# Designing a helical minibinder for RadC

The starting design is a 64-residue minibinder that lays two helices against the DNA repair protein RadC from Aeromonas.

Target: MSVFSQDELDVIREAHNIIALKFQRGESFNNSQLVSDYLITQLAFEEQEVFRVMLLDIQHRLICDVELARGTINTASVSPRDVAKAALAHNAAAVILAHNHPSGLPIPSATDKQFTAAVVSALQLFEVRTLDHLIVGGTVTYSFADCGDL

Starting binder: MSERREYRRQAYEIVEEIKKEIAEIRKSEDSGGSPFDDDREYDRFIARLERLIKEIIEIAKKLR

Predicted complex (target, then binder):
């Protein structure tokens, strides 16, 4: 990001990693505000679209975050297969899908909705629940689950 | 122009505060102690980092 020096970005990245470790210590993602606040800290700085999957255990604790695509996000750059591979590789019981809109407008596109539906269908075959899909636009989020799109 | 310079200065100060918070934890770890024997102290530290990150996000928007 041109606003910050590389040294500044390194500090911010270290802070991101420390925040992520809190949830790997066994904090559960038990409400939508907690998920929103976490994802804002992780994605709001991204100047490209980035698609990530939060892989969760049965208690909704973070196993890890996986970045699956960066840049122009479409069916050529990320697929439901990629999400399923990540979920199975880490033995996830549930996932939360996330990406950002660098524009600051966290409104889902038709493509976002179609992709989310495909992921839900693919993961159901493996008994992996898709709990939500959040879109980060700066400090504002859109939750598919909260808005009835899931 | 002076407004932009002030926002840039605020961004620098917030990054320095993040560095200070991280450095204090690293110093405690280097001494062989645990800086977070109390889960509440750990949660407060994380909450401070989250707040600083959100503040710097808002300033970054103003610098665009």
């Amino acid at each position: 990001m041109s606003v910050f020096s590389q040294d500044e970005l390194d500090v911010i990245r270290e802070a991101h990693n420390i925040i992520a470790l809190k949830f790997q210590r066994g904090e559960s993602f038990n409400n939508s505000q907690l998920v929103s606040d976490y994802l804002i800290t992780q994605l709001a700085f991204e100047e490209q679209e980035v698609f990530r999957v939060m892989l969760l255990d049965i208690q909704h604790r973070l196993i890890c975050d996986v970045e699956l695509a960066r840049g122009t996000i479409n069916t050529a750059s990320v697929s439901p297969r990629d999400v399923a591979k990540a979920a199975l590789a880490h033995n996830a019981a549930a996932v939360i899908l996330a990406h950002n809109h660098p524009s600051g407008l966290p409104i889902p596109s038709a493509t976002d909705k179609q992709f989310t539906a495909a992921v839900v269908s693919a993961l159901q075959l493996f008994e992996v629940r898709t709990l939500d899909h959040l879109i980060v636009g700066g400090t504002v989020t859109y939750s598919f689950a909260d808005c009835g799109d899931l | 122009m002076s407004e932009r310079r002030e926002y840039r200065r605020q961004a620098y100060e917030i990054v320095e505060e993040i560095k200070k918070e991280i450095a204090e934890i690293r110093k405690s770890e280097d001494s062989g102690g645990s800086p977070f024997d109390d889960d509440r102290e750990y949660d407060r530290f994380i909450a401070r980092l989250e707040r600083l990150i959100k503040e710097i996000i808002e300033i970054a928007k103003k610098l665009r």

The binder's first helix follows the target helix bearing Val11, Ala15 and Ile18, with binder Arg8 and Arg26 forming salt bridges to target Glu8 and Glu14. Its second helix runs from target Lys22, across Ile19 and Thr41, to Phe45 and Phe4. All structures and binding effects here, however plausible, are computed rather than measured.

Each round mutates the reference, the best design so far. Mutations always name binder residues.

## Round 1

What does Arg8Tyr/Tyr42Glu/Leu49Tyr/Arg64Ser do to the starting design?

Result: Predicted binding is greatly reduced. In the reference, binder Arg8 pairs with target Glu8, binder Tyr42 hydrogen-bonds to the backbone of target Lys22, and binder Leu49 rests on target Ile18 and Ile19. The terminal Arg64 only grazes the target. The variant cannot be placed reliably, so its contacts offer no explanation.

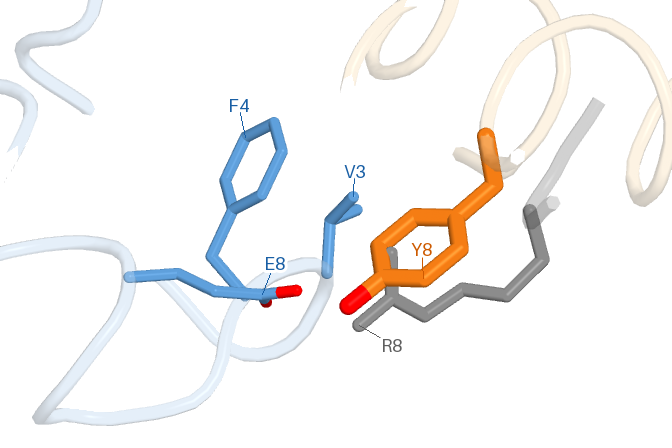
Arg8Tyr overlaid on the earlier pose near target Val3, Phe4 and Glu8, with the old side chain gray, the new one orange and target residues blue. These views use one predicted model apiece and draw its polar contacts as dashes; the text goes by what most predictions agree on, which may be fewer bonds.

## Round 2

How does Ile53Val/Leu63Lys fare in the second helix?

Result: The variant is expected to be a weaker binder. The shorter Val53 keeps target Thr41 but trades Ala15 for Ile19, while Lys63 meets target Val3 as leucine did. Poorer filling at binder position 53, or a charge beside a nonpolar residue, could be responsible.

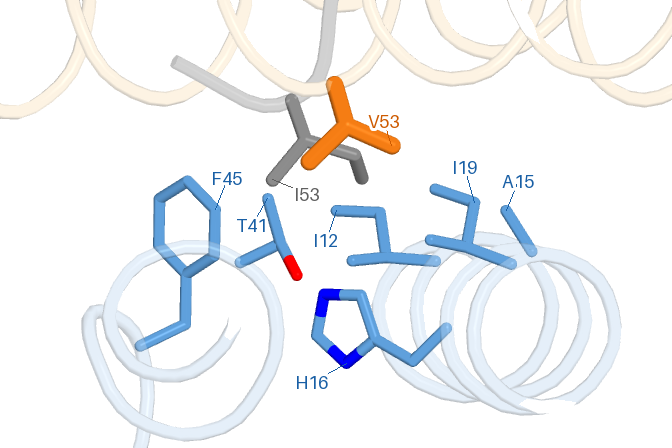
Ile53Val among target Ala15, Ile19, Thr41 and Phe45.

## Round 3

What follows from Ala11Pro/Glu58Pro, a proline in each helix?

Result: The pair is predicted to weaken binding. Binder Pro11 sits more firmly on target Phe4 than alanine did, but binder Arg8 loses its salt bridge to target Glu8, and Pro58 gives up the hydrogen bond to target Thr139. Proline lacks the backbone NH that a helix uses, so local distortion may contribute.

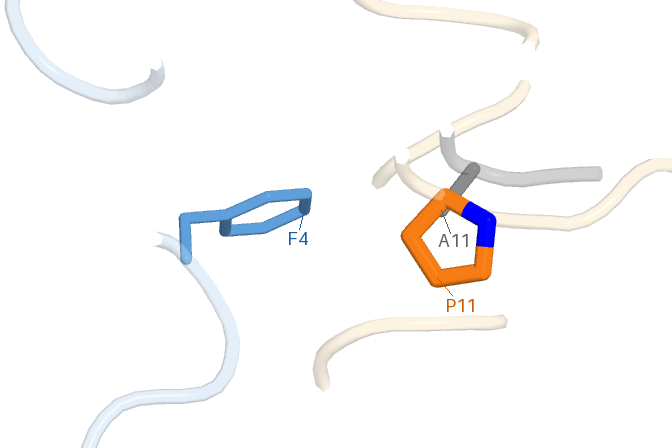
Ala11Pro beside target Phe4.

## Round 4

What is the effect of Glu50Phe/Ile56Leu?

Result: Predicted binding is improved, and this variant becomes the reference. Binder Glu50 lay against target Ile19 and Thr41; the phenylalanine keeps both and extends to Phe23 and Asp37. An aromatic ring probably suits this largely nonpolar patch better than a carboxylate near an aspartate. Binder Leu56 adds target Ile12 to its existing partners Phe4 and Phe45, so either mutation may help.

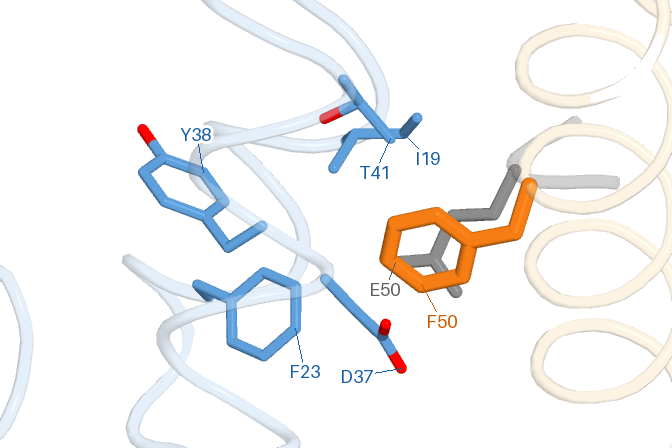
Glu50Phe with target Ile19, Phe23, Asp37, Tyr38 and Thr41.

## Round 5

Does shifting an aromatic ring by one helical turn, with Phe45Val/Leu49Phe, matter?

Result: Predicted binding is essentially unchanged, and the reference stays. Binder position 45 lets go of target Ile18, while binder Phe49 holds target Ile18 and Ile19 and adds Ala15. The loss and gain may offset each other.

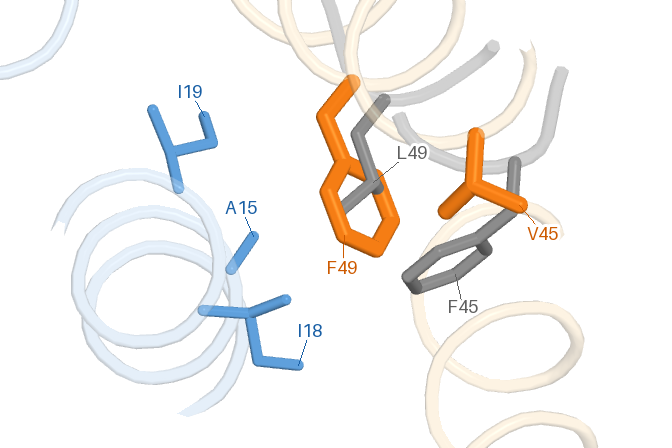
Leu49Phe and Phe45Val near target Ala15, Ile18 and Ile19.

## Round 6

How does the interface respond to Ile53Leu/Ile57Ala?

Result: The mutations are computed to be favorable, and both are carried forward. Binder Leu53 keeps target Thr41 and Phe45 and regains Ala15, which the isoleucine lost in round 4. Binder Ala57 withdraws from target Ala44, Gly138 and Thr139, retaining only Phe45. Leucine's shape and a smaller neighbor may let the helix seat better; both residues also favor helices more than isoleucine does.

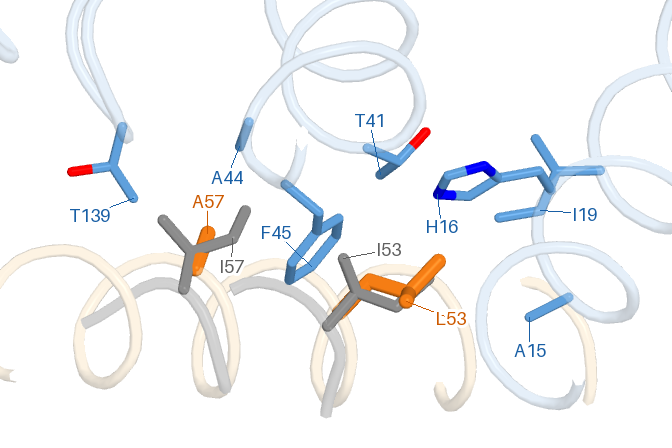
Ile53Leu and Ile57Ala with target Ala15, Thr41, Ala44, Phe45 and Thr139.

## Round 7

What happens with Glu6Arg/Val15Ile/Phe50Lys/Ala57Val?

Result: By the model, this variant is less likely to bind. Binder Lys50 keeps target Ile19 and Thr41 but loses Phe23, Asp37 and Tyr38, all touched by the ring, which is a plausible cause. Binder Val57 restores the contacts shed in round 6, Ile15 adds target Ile12, and position 6 stays off the interface. Added contacts need not mean a better design.

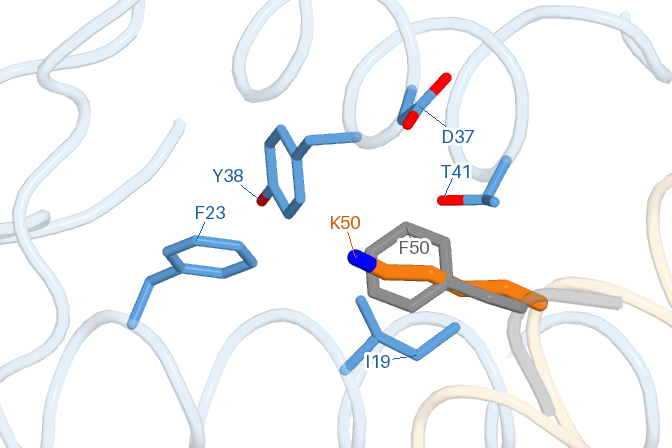
Phe50Lys with target Ile19, Phe23, Asp37, Tyr38 and Thr41.

## Round 8

Where does the polar set Arg26Asn/Asp43Glu/Leu53Asn/Glu58Gln lead?

Result: The variant is expected to be a much weaker binder. Binder Asn26 cannot keep the salt bridge to target Glu14. Binder Asn53 hydrogen-bonds to target His16 but leaves Ala15, and burying an amide in leucine's place is probably costly. Binder Glu43 still pairs with target Lys22 but nears the like-charged Glu27, and binder Gln58 loses the hydrogen bond to target Thr139. These effects cannot be separated.

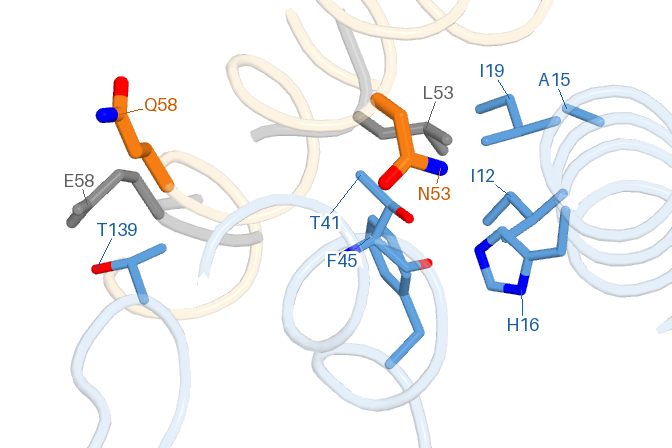
Leu53Asn and Glu58Gln with target Ala15, His16, Thr41, Phe45 and Thr139.

## Round 9

What does Ile46Val/Glu58Pro do?

Result: Predicted binding stays about level, and neither mutation is kept. Binder Val46 touches target Ile19 as well as Lys22, while Pro58 lies against target Thr139 without glutamate's hydrogen bond. That bond appears dispensable, which points to Pro11 as the likelier problem in round 3.

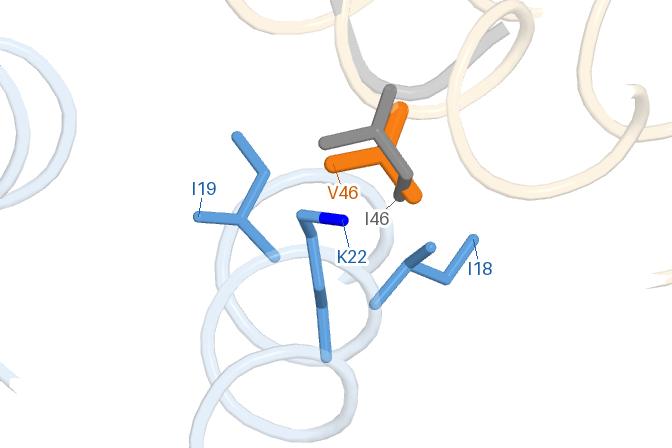
Ile46Val near target Ile18, Ile19 and Lys22.

## Round 10

How does Val15Leu/Ile59Val compare with the reference?

Result: The pair is computed to be roughly neutral. Binder Leu15 adds target Phe4 and Ile12 to valine's partners, Glu8 and Val11, and position 59 stays clear of the target. The contacts do not explain why the wider reach brings no gain.

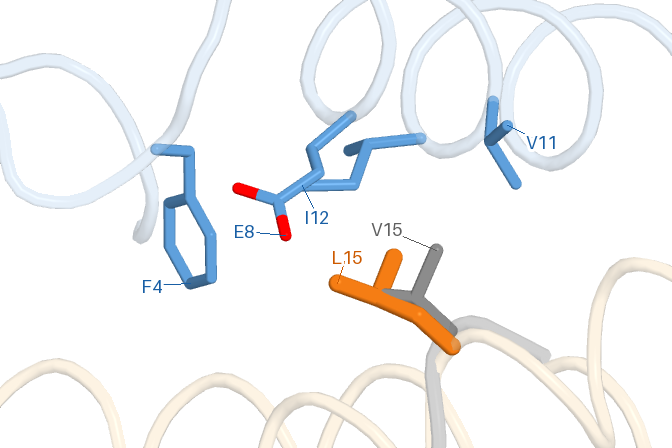
Val15Leu among target Phe4, Glu8, Val11 and Ile12.

## Round 11

What comes of Ser28Ile/Ile46Val/Lys54Met/Lys61Glu?

Result: The set is predicted to strengthen binding and becomes the reference. Binder Met54 exchanges a salt bridge with target Asp37 for nonpolar contact with Ile40 and Thr41. Binder position 61, previously free, now meets target Gly138 and hydrogen-bonds to the side chain and backbone of Thr139, as binder Glu58 loses its own bond there. Binder Ile28 makes no lasting contact, and Val46 again adds target Ile19, as in the neutral round 9. Met54 and Glu61 are thus the likeliest contributors, though neither is tested alone.

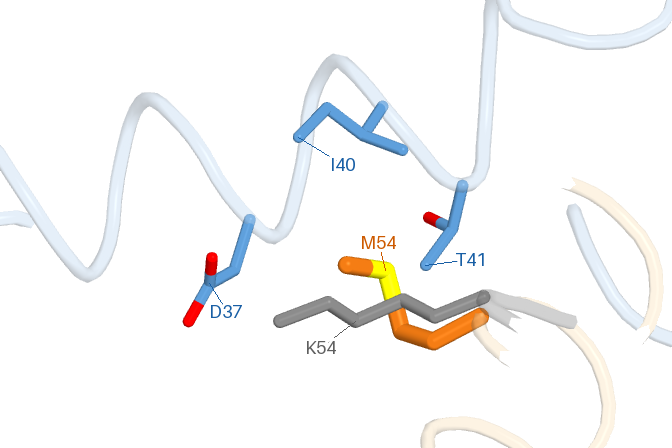
Lys54Met beside target Asp37, Ile40 and Thr41.

## Round 12

Does Glu21Gly/Arg48Gln make a difference?

Result: Predicted binding is about the same, so the reference stands. Neither position holds the target before or after. Elsewhere, binder Tyr42 and Phe45 lose contacts while binder Ile25 and Arg26 reach target Ile18, with no evident net effect.

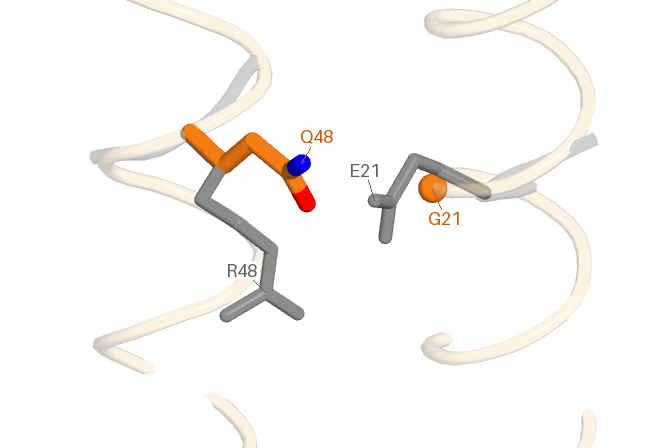
Glu21Gly and Arg48Gln, with no target residue near enough to draw.

## Round 13

How does Ala11Lys/Leu49Gln fare?

Result: By the model, the variant is about as likely to bind as the reference, which stays. Where alanine only brushed target Phe4, Lys11 leans on it, hydrogen-bonds to the backbone of target Val3, and takes over the salt bridge to Glu8 from binder Arg8. Binder Gln49 leaves target Ile18, a loss that is either small or compensated.

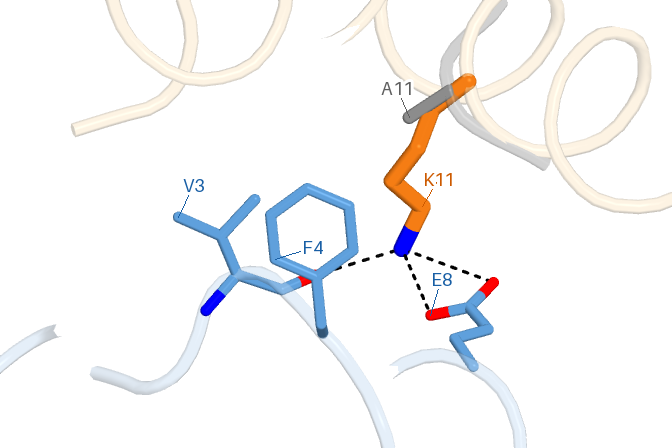
Ala11Lys with target Val3, Phe4 and Glu8.

## Round 14

What is the outcome of Arg8Asn/Met54Tyr?

Result: The pair is computed to be unfavorable. Binder Asn8 abandons target Glu8, and this time no lysine steps in. Binder Tyr54 keeps target Ile40 but loses Thr41, perhaps because a rigid ring adapts less well than methionine. Either mutation could account for the decline.

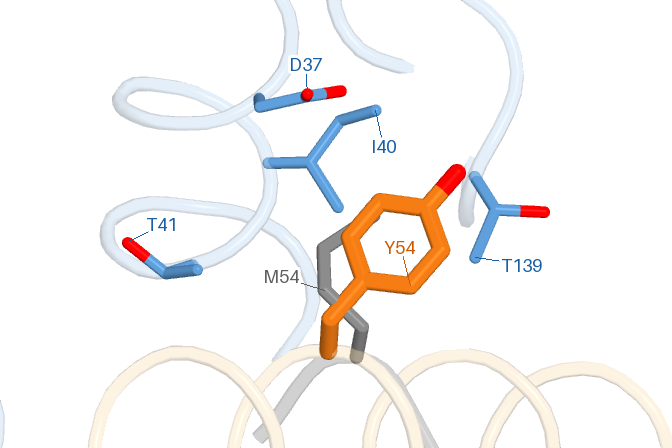
Met54Tyr near target Asp37, Ile40, Thr41 and Thr139.

## Round 15

What does Arg8Leu/Glu24Gly/Phe45Leu/Leu49Gln bring?

Result: Predicted binding is sharply reduced. Binder Leu8 has no charge to offer target Glu8, and binder Leu45 and Gln49 both release target Ile18. Changes at these two positions are tolerated in rounds 5 and 13, but there one of them remains a large nonpolar residue or gains one, so the double loss may matter. Binder Gly24, away from the target, could also loosen the first helix.

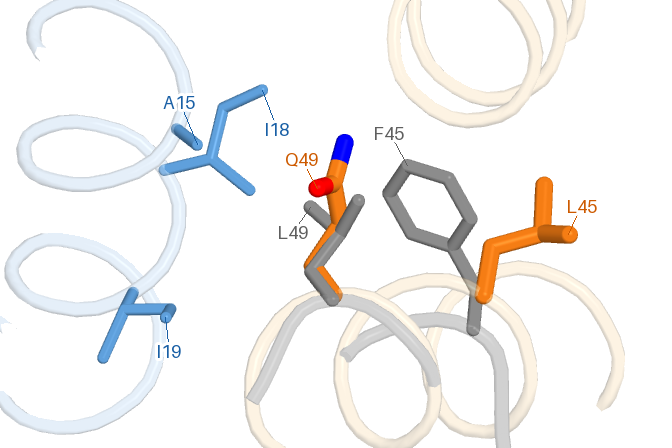
Leu49Gln and Phe45Leu near target Ala15, Ile18 and Ile19.

## Round 16

What happens when Ala11Lys/Val15Leu are combined?

Result: Predicted binding is effectively unchanged, and the reference remains. Binder Lys11 again replaces Arg8 as the partner of target Glu8, while binder Leu15 gains target Phe4 but loses Val11. These look like exchanges of roughly equal value.

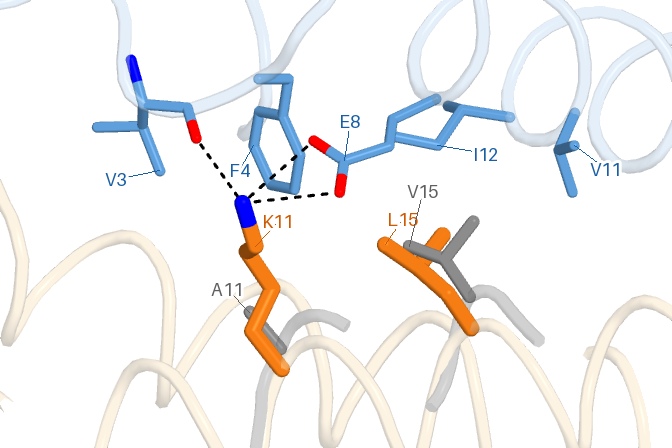
Val15Leu and Ala11Lys with target Val3, Phe4, Glu8, Val11 and Ile12.

## Round 17

How does Ile22Leu/Arg26Lys/Met54Gly/Leu56Ser affect the design?

Result: The set is predicted to weaken binding severely. Binder Leu22 loses target Ala15 and Ile18, and Lys26, despite its charge, does not keep the salt bridge to target Glu14. Binder Gly54 vacates target Ile40 and Thr41, and Ser56 loses target Phe4 and Ile12. With both helices giving up contacts, no single mutation can be blamed.

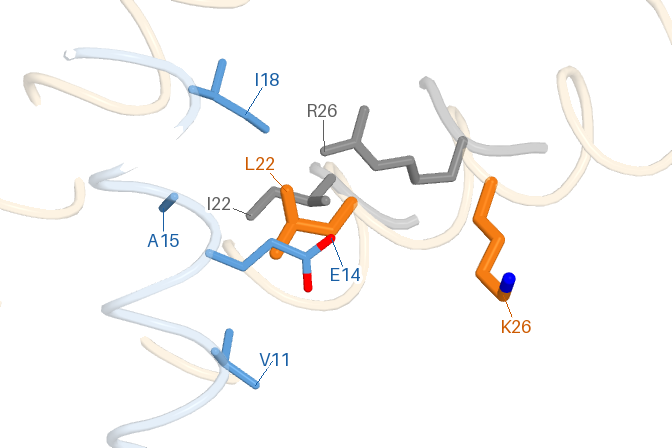
Ile22Leu and Arg26Lys with target Val11, Glu14, Ala15 and Ile18.

## What RadC wants from a binder

The best design is the round 11 variant, which combines the mutations of rounds 4, 6 and 11. Its modelled interface is confident, and it is expected to be a much stronger binder than the starting design.

Final binder: MSERREYRRQAYEIVEEIKKEIAEIRKIEDSGGSPFDDDREYDRFVARLFRLLMELAEIAEKLR

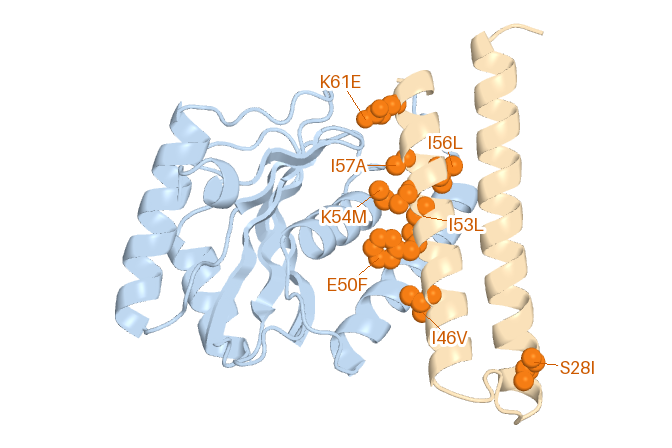
The final complex, with the target pale blue, the binder pale orange and side chains that differ from the start as orange spheres.

The predictions favor a nonpolar face on the binder's second helix, though every mutation was tested with others. That face has an aromatic ring at position 50 against target Ile19, Phe23 and Tyr38, and leucine at 53 between target Ala15, Thr41 and Phe45. It places flexible methionine at 54 on target Ile40, leucine at 56 on target Phe4 and Ile12, and a small alanine at 57. On the first helix, binder Ile22 covers target Ala15 and Ile18.

Around this core, the predictions favor a positive side chain that reaches target Glu8, from binder position 8 or 11, along with arginine at 26 for target Glu14 and glutamate at 61 for target Thr139. Binder positions 15 and 49 allow some variety, and the hydrogen bond from 58 seems optional.

The predictions argue against charged residues at binder position 50, smaller or polar ones at 53 and 56, glycine or tyrosine at 54, and proline at 11. They also disfavor leaving target Glu8 or Glu14 unpaired, or withdrawing binder positions 45 and 49 from target Ile18 together.